# Minibinder variants against a Panheteroptera N-terminal Ras-GEF domain-containing protein

Target sequence: MLQAVVYREGNLVSGRLEALIQHMVPTNDYYPDRAFLFAFLLTSRLFVKPHDLLGQICNESSAKEKMEGPSQPLIRLIGEWSETFPYDFRDERVMSHVREVAESCVGLEEDTRGEVSLVLQSLLEKLTSLERYEAYIHSVRAHATASLGSLSQVSL

Starting binder: MREILEILLANPGLLRRFIRRFAEFVAAAADGEDEEVIREKFREVYREARRAERELERRRRRRRR

Folding the sequences together gives this model.
């Protein structure tokens, strides 16, 4: 479906990839191949924010299953996404979707709950690692700035 | 899918081809090209990701032997 060209450039660009988003939506009978996931997650960020994309994927997955339990393939997708693009999960709006999916899995089988727990644990470890790295980079910049600008670097 | 990124970063030929197709996709998007053109450029990026995945599978088979 093409959006009206009178929209701002961003809206027009989002409409051009809308049909491809359907191929990101996992169900009990379909899971996107890894090359597609990689290529689409990388290219789509030019047109749609990660939180909007995940939100749409979650909404479409629920609609297609017409139930409260399409969580396992969606959890797998979130896990693979976070392994490759962990920075996307620093956005609270992304994490809001993650929490909703995880909560929908609480009443399900132990295997599914175990998978959710592993994905969440791995995600938390990656986010913690990113936080440590940022703290390290900040300290390196502060040290370099102090060395270069001994005159008056009060804004540091 | 992390492994696809890693094989690209470890293989200069695959990386160069992938980056070229990705840059062409970005240029088409920035130029406001038709939906058909954007989809074609995406398909080229996807093809290079598939090529990287085939290389990954080839290396896995050799390690198993």
């Amino acid at each position: 479906m093409l959006q009206a060209v009178v929209y701002r450039e961003g809206n027009l660009v989002s409409g051009r990839l809308e049909a491809l988003i359907q191929h990101m939506v996992p169900t009990n009978d379909y899971y996107p191949d890894r090359a597609f996931l990689f290529a689409f997650l990388l290219t789509s960020r030019l047109f749609v924010k990660p939180h909007d994309l995940l939100g749409q994927i979650c909404n479409e997955s629920s609609a297609k299953e017409k139930m409260e339990g399409p969580s396992q393939p969606l959890i797998r997708l979130i896990g693979e996404w976070s392994e490759t693009f962990p920075y996307d999960f620093r956005d609270e709006r992304v994490m809001s979707h993650v929490r909703e999916v995880a909560e929908s899995c609480v009443g399900l089988e132990e295997d599914t709950r175990g998978e959710v727990s592993l994905v969440l644990q791995s995600l938390l470890e990656k986010l913690t690692s990113l936080e440590r790295y940022e703290a390290y980079i900040h300290s390196v910049r502060a040290h370099a700035t102090a060395s270069l600008g001994s005159l008056s670097q009060v804004s540091l | 899918m992390r492994e696809i990124l890693e094989i690209l970063l470890a293989n200069p030929g695959l990386l160069r081809r992938f980056i070229r197709r990705f840059a062409e996709f970005v240029a088409a998007a920035a130029d406001g090209e038709d939906e058909e053109v954007i989809r074609e450029k995406f398909r080229e990026v996807y093809r290079e990701a598939r090529r990287a995945e085939r290389e990954l599978e080839r290396r896995r088979r050799r390690r198993r032997r």

All structures and effects on binding described here were computed by a prediction model, and none was measured in the lab.

## The charged edge and the aromatic core

Against the target, the R50K/E53D variant was predicted to perform better than the starting binder. Both edits lay in helix 3. Lys50 kept the old arginine's contact with target Ala35 and added a salt bridge to target Asp33. Asp53, like the glutamate before it, sat near the negative Asp33, but it also packed against target Arg34 and paired with its charge. Better charge matching probably helped, though neither edit was tested alone. This variant became the parent.

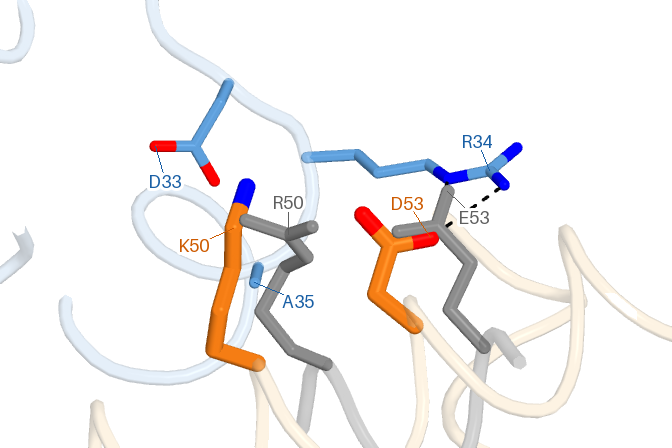
E53D and R50K beside target Asp33, Arg34 and Ala35, with old side chains gray, new ones orange and target residues blue. The close-ups each come from a single predicted structure, whose polar contacts are dashed; only those that persist from model to model count as bonds in the text.

With F25S/R43D, the binder was expected to hold the target far more loosely than the parent, and no reliable complex emerged. Phe25, in helix 2, had covered target Thr43, Leu46 and Phe47, a largely greasy patch that a small, polar serine suits poorly. Binder Arg43 had no consistent contact, though its charge reversal may also have mattered.

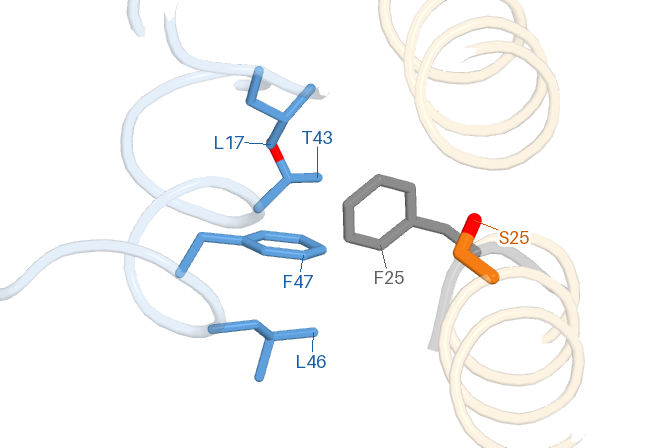
F25S laid onto the parent's pose, near target Thr43, Leu46 and Phe47.

Predicted binding by L5M/F42H trailed far behind the parent's. Met5, in helix 1, still met target Phe38 as leucine had. In helix 3, Phe42 had nestled among target Leu20, Phe36, Ala39, Phe40 and Thr43, whereas His42 kept only Phe36 and Thr43. A smaller, more polar ring in this hydrophobic site was the likelier cause.

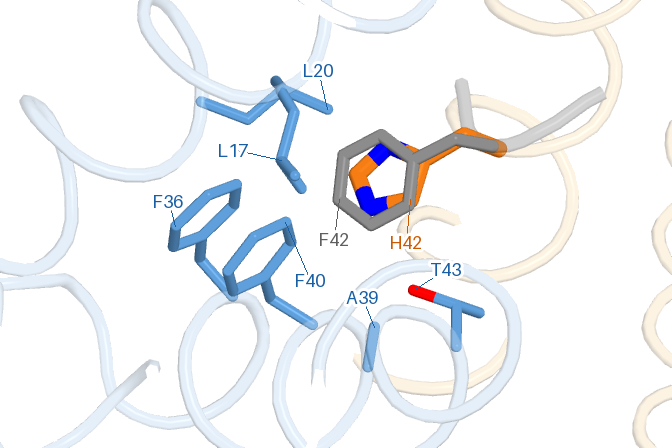
F42H among target Leu20, Phe36, Ala39, Phe40 and Thr43.

The F25V/E35D variant came out level with the parent in predicted affinity and was not kept. Val25 retained target Phe47 but gave up Thr43 and Leu46. At the start of helix 3, Glu35 had rested against target Gly15 and Arg16; Asp35 formed a salt bridge and a backbone hydrogen bond with Arg16. These may have offset both the reduced packing and the loss of binder Lys50's salt bridge.

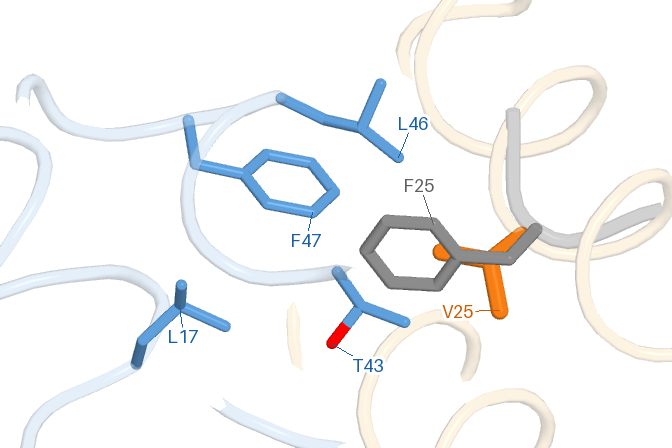
F25V next to target Thr43, Leu46 and Phe47.

E35N/A49W performed far worse than the parent in the prediction, which could not place it with confidence. Asn35 removed a negative charge beside target Arg16. Ala49, in helix 3, had sat against target Ala35, and a tryptophan plausibly needed more room than that close approach allowed.

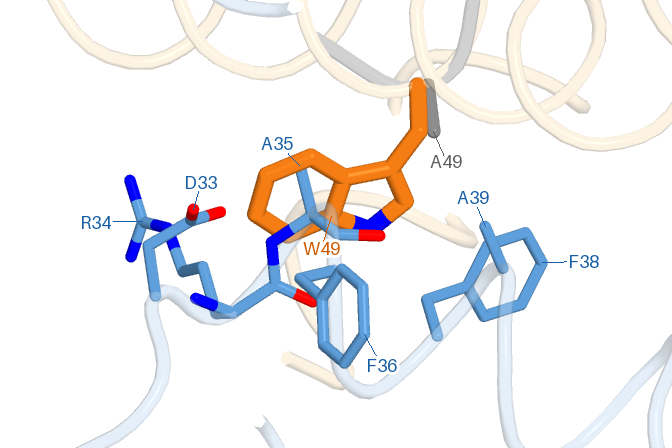
A49W laid onto the parent's pose, near target Ala35, Phe38 and Ala39.

Once F42M/K50H was introduced, modelled binding became much weaker. Met42 reached target Leu20, Phe40 and Thr43 but lost Phe36 and Ala39, suggesting that a flexible chain filled the site less well than a phenyl ring. His50 only grazed target Asp33 and Ala35, without lysine's salt bridge. Either edit could have contributed.

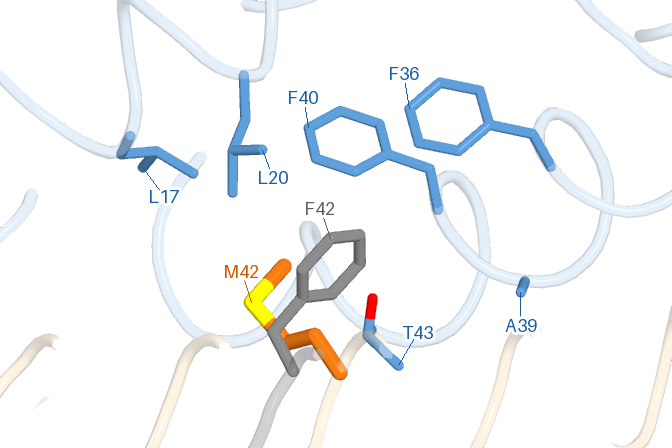
F42M among target Leu20, Phe36, Ala39, Phe40 and Thr43.

## Around the target's Arg34, Phe38 and Arg16

Computed binding by R47K/E57D resembled that of the parent, which stayed in place. Both edits conserved charge in helix 3. Binder position 47 made no lasting contact as arginine or lysine, and Asp57 preserved glutamate's salt bridge to target Arg34. Either acid apparently had enough reach.

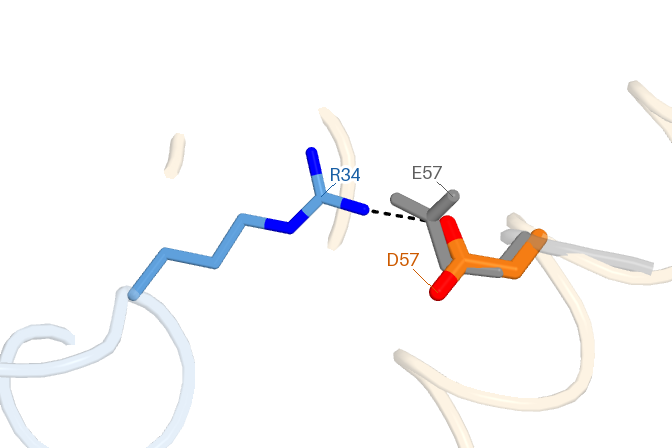
E57D beside target Arg34, with the old binder laid onto the new pose.

The R39L/A49L variant brought a predicted loss of affinity. In helix 3, Leu39 packed against target Arg16, which the arginine had only brushed. Leu49 traded alanine's contact with target Ala35 for Phe38 and Ala39, while binder Leu8 and Phe18 lost their hold on Phe38. The larger residue at 49 seemed to gain its contacts at its neighbours' expense.

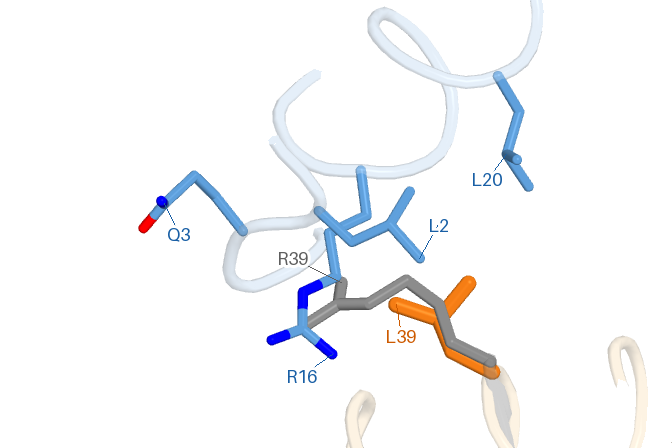
R39L near target Arg16 and Leu20, with the old binder laid onto the new pose.

M1I/V26A was predicted to perform worse than the parent. The binder's N-terminal Met1 had stretched across target Arg34, Leu37, Phe38, Leu41, Glu80 and Thr84. The shorter, branched isoleucine missed Leu41 and Glu80. Position 26, in helix 2, hardly met target Leu46 as valine or alanine, so lost reach at position 1 was the more visible explanation.

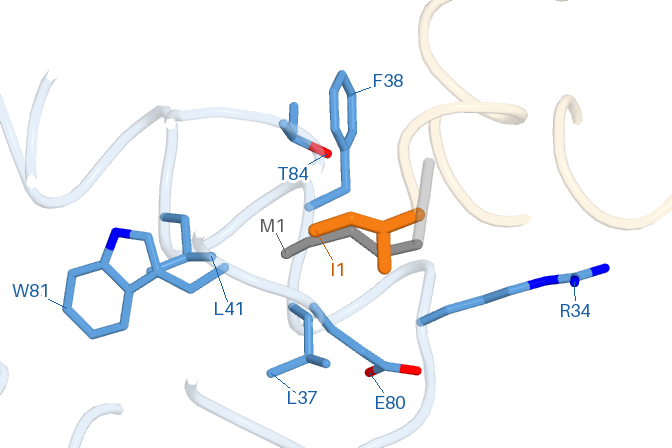
M1I near target Arg34, Leu37, Phe38, Leu41, Glu80 and Thr84.

Carrying F22V/R39L, the binder was expected to bind about as before, and the parent was retained. Phe22, in helix 2, had lain against target Leu42 and Thr43, while valine only skimmed Leu42. Leu39 again packed on target Arg16, and binder Val45 picked up target Ala39. Those gains may have balanced the missing ring.

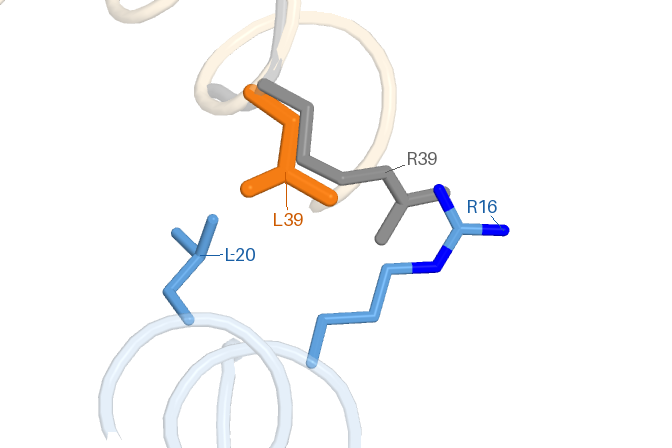
R39L near target Arg16 and Leu20, with the old binder laid onto the new pose.

Modelled binding by A49L/R60S trailed the parent's. Ser60 removed a positive charge from the end of helix 3 near target Arg34, which should if anything have eased repulsion. Leu49 again reached target Phe38 and Ala39, and this time binder Leu5, Leu8 and Phe18 all lost Phe38. The repeated pattern pointed to crowding by the leucine.

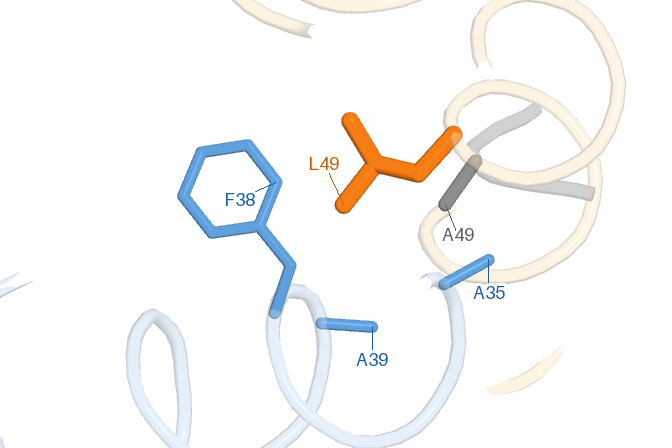
A49L beside target Ala35, Phe38 and Ala39.

For F22R/A49L, the prediction was a large affinity loss, with no dependable binding arrangement. Arg22 replaced the ring on target Leu42 and Thr43 with a charge that had no obvious partner there. Since the other Leu49 variants had still docked, the arginine probably added a penalty of its own.

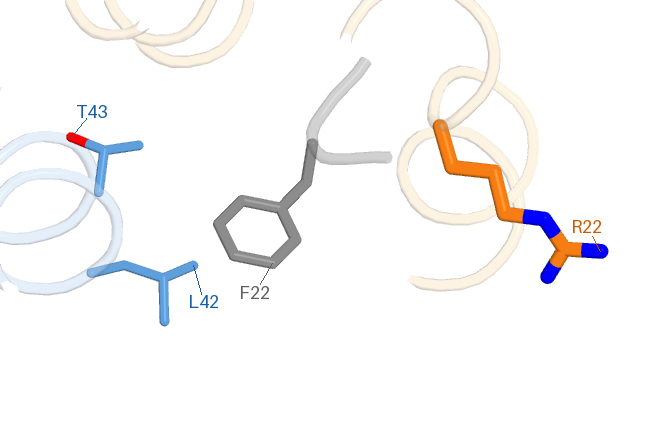
F22R laid onto the parent's pose, beside target Leu42 and Thr43.

## The faces of helices 2 and 3

Against the target, F25I/E57Q was predicted to do far worse than the parent, and its placement was uncertain. Ile25 removed the ring from target Thr43, Leu46 and Phe47, while Gln57 removed the charge paired with target Arg34. Because the similar Val25 had been tolerated alongside E35D, ring loss alone was not a sufficient explanation. The lost charge or the absence of Asp35 may have mattered.

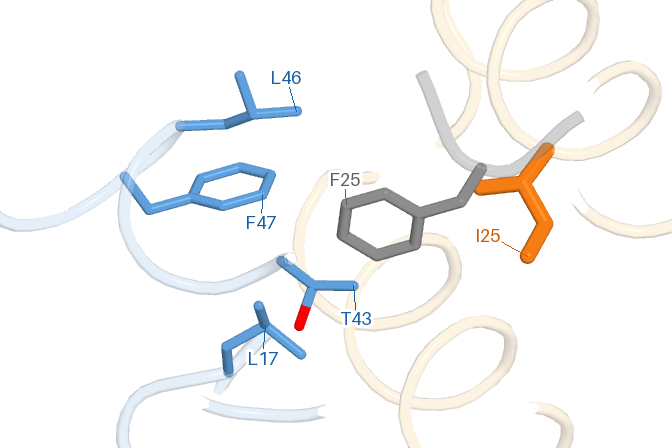
F25I laid onto the parent's pose, near target Thr43, Leu46 and Phe47.

With L5I/Y46R in place, expected binding was much looser, and the model found no convincing complex. Ile5 changed the branching of a residue touching target Phe38. The more drastic edit was in helix 3, where Tyr46 had hydrogen-bonded to target Asp33 while packing on Ala35 and Phe36. Arginine could in principle pair with Asp33, but probably could not replace that ring.

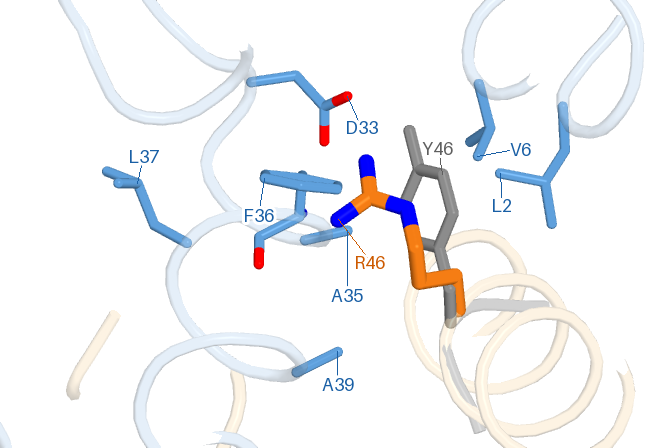
Y46R laid onto the parent's pose, near target Asp33, Ala35 and Phe36.

Predicted binding by F25S/K50Y fell far short of the parent's, again without a trustworthy pose. Ser25 stripped the hydrophobic cover from target Thr43, Leu46 and Phe47, and Tyr50 put a bulky neutral ring where lysine had paired with target Asp33. Both serine variants fared badly, which cast suspicion on that residue without isolating it.

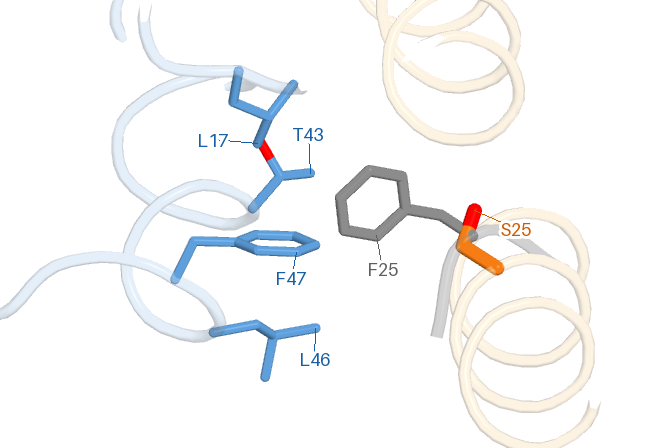
F25S laid onto the parent's pose, near target Thr43, Leu46 and Phe47.

Y46E/A49M gave a steep predicted drop in affinity and no well-defined complex. Glu46 exchanged tyrosine's ring and hydrogen bond for a negative charge near target Asp33, where repulsion would be expected. Met49 once more added bulk opposite target Ala35.

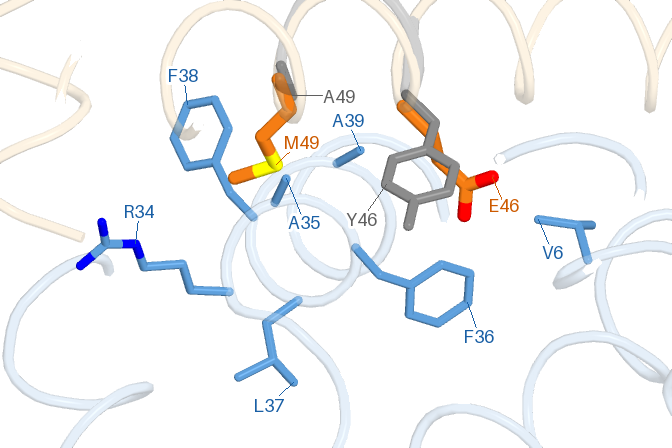
Y46E and A49M laid onto the parent's pose, near target Ala35, Phe36, Phe38 and Ala39.

The F18L/L56V variant performed worse than the parent in the model. Phe18, in helix 2, had packed against target Phe38 and Leu42, and the smaller leucine scarcely reached either. Position 56, in helix 3, remained marginal to target Arg34. Binder Ala29 and Ile38 also lost target Phe47, and binder Asp53 stopped packing on Arg34, so the lost ring may have unsettled the wider fit.

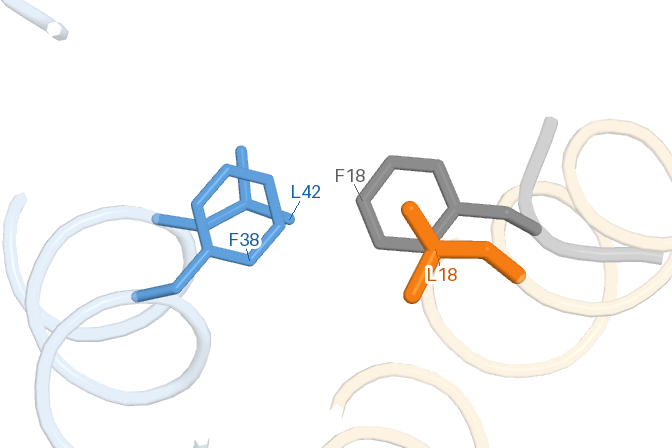
F18L beside target Phe38 and Leu42.

## The target's Leu42, Leu46 and Arg16

With F22Y/R39V, the binder was predicted to grip the target more tightly, and this variant became the parent. Tyr22 kept the packing on target Leu42 and Thr43 and added a hydrogen bond to Leu42's backbone. Val39 replaced a marginal, positively charged contact with packing on target Arg16 and Leu17, and binder Glu35 gained hydrogen bonds to the backbones of both. Binder Met1 also reached target Phe85. Together these apparently outweighed the loss of binder Lys50's salt bridge and of the contacts from binder Ala29 and Ile38 to target Phe47. Neither edit could be credited alone.

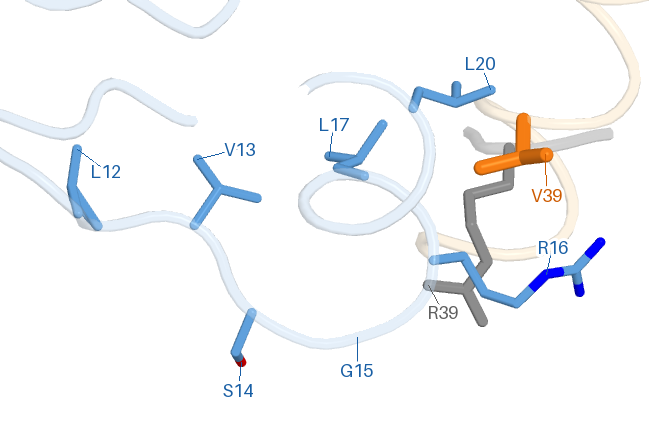
R39V near target Gly15, Arg16 and Leu17.

Computed binding by R20K/A29V matched that of the new parent, and the edits were not kept. Both lay in helix 2. Position 20 had no regular target contact with either side chain, and position 29 only grazed target Leu46 as alanine or valine, so the interface changed little.

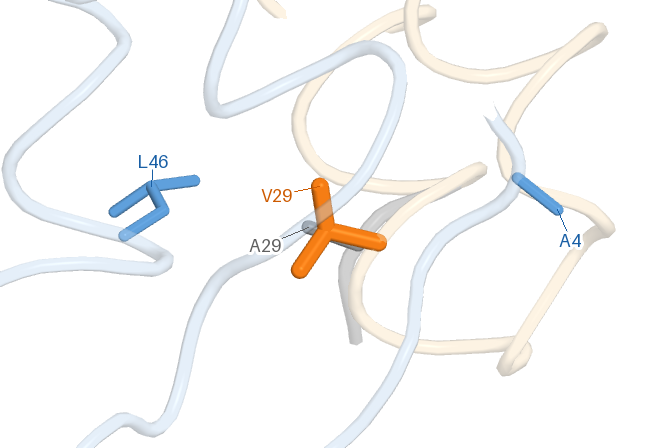
A29V near target Ala4 and Leu46.

## What this target wants

The best design combined F22Y/R39V with R50K/E53D and was predicted to bind far better than the start, with a confidently modelled interface.

Final binder: MREILEILLANPGLLRRFIRRYAEFVAAAADGEDEEVIVEKFREVYREAKRADRELERRRRRRRR

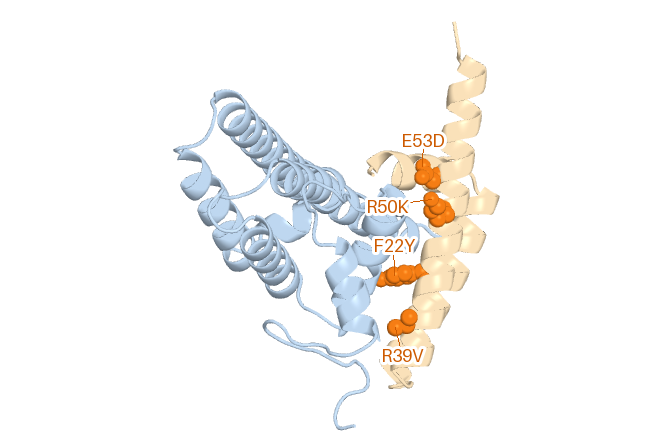
The whole final complex, with the target pale blue, the binder pale orange and side chains that differ from the start as orange spheres.

The predictions favored an aromatic core, although edits came in pairs and single-position preferences remain inferences. On the binder, that meant Phe42 among target Leu20, Phe36 and Phe40; Tyr46 against target Asp33, Ala35 and Phe36; and Phe18 on target Phe38 and Leu42. Tyr22 combined packing with a backbone hydrogen bond, and Phe25 was the safest cover for target Thr43, Leu46 and Phe47. Valine was tolerated at 22 or 25, but only in variants that gained contacts elsewhere.

Around that core, the predictions favored a long Met1 reaching target Leu41 and Glu80, and a small Ala49 that left target Phe38 available to binder Leu5, Leu8 and Phe18. At the edges, they favored acids at binder positions 53 and 57 facing target Arg34, plus an acid at 35 and a compact hydrophobic residue at 39 beside target Arg16. Lys50 was carried forward, but its salt bridge appeared dispensable.

The predictions disfavored anything larger than alanine that was tried at binder position 49, charged replacements at 22 or 46, serine at 25, and giving up the phenyl ring at 18 or 42.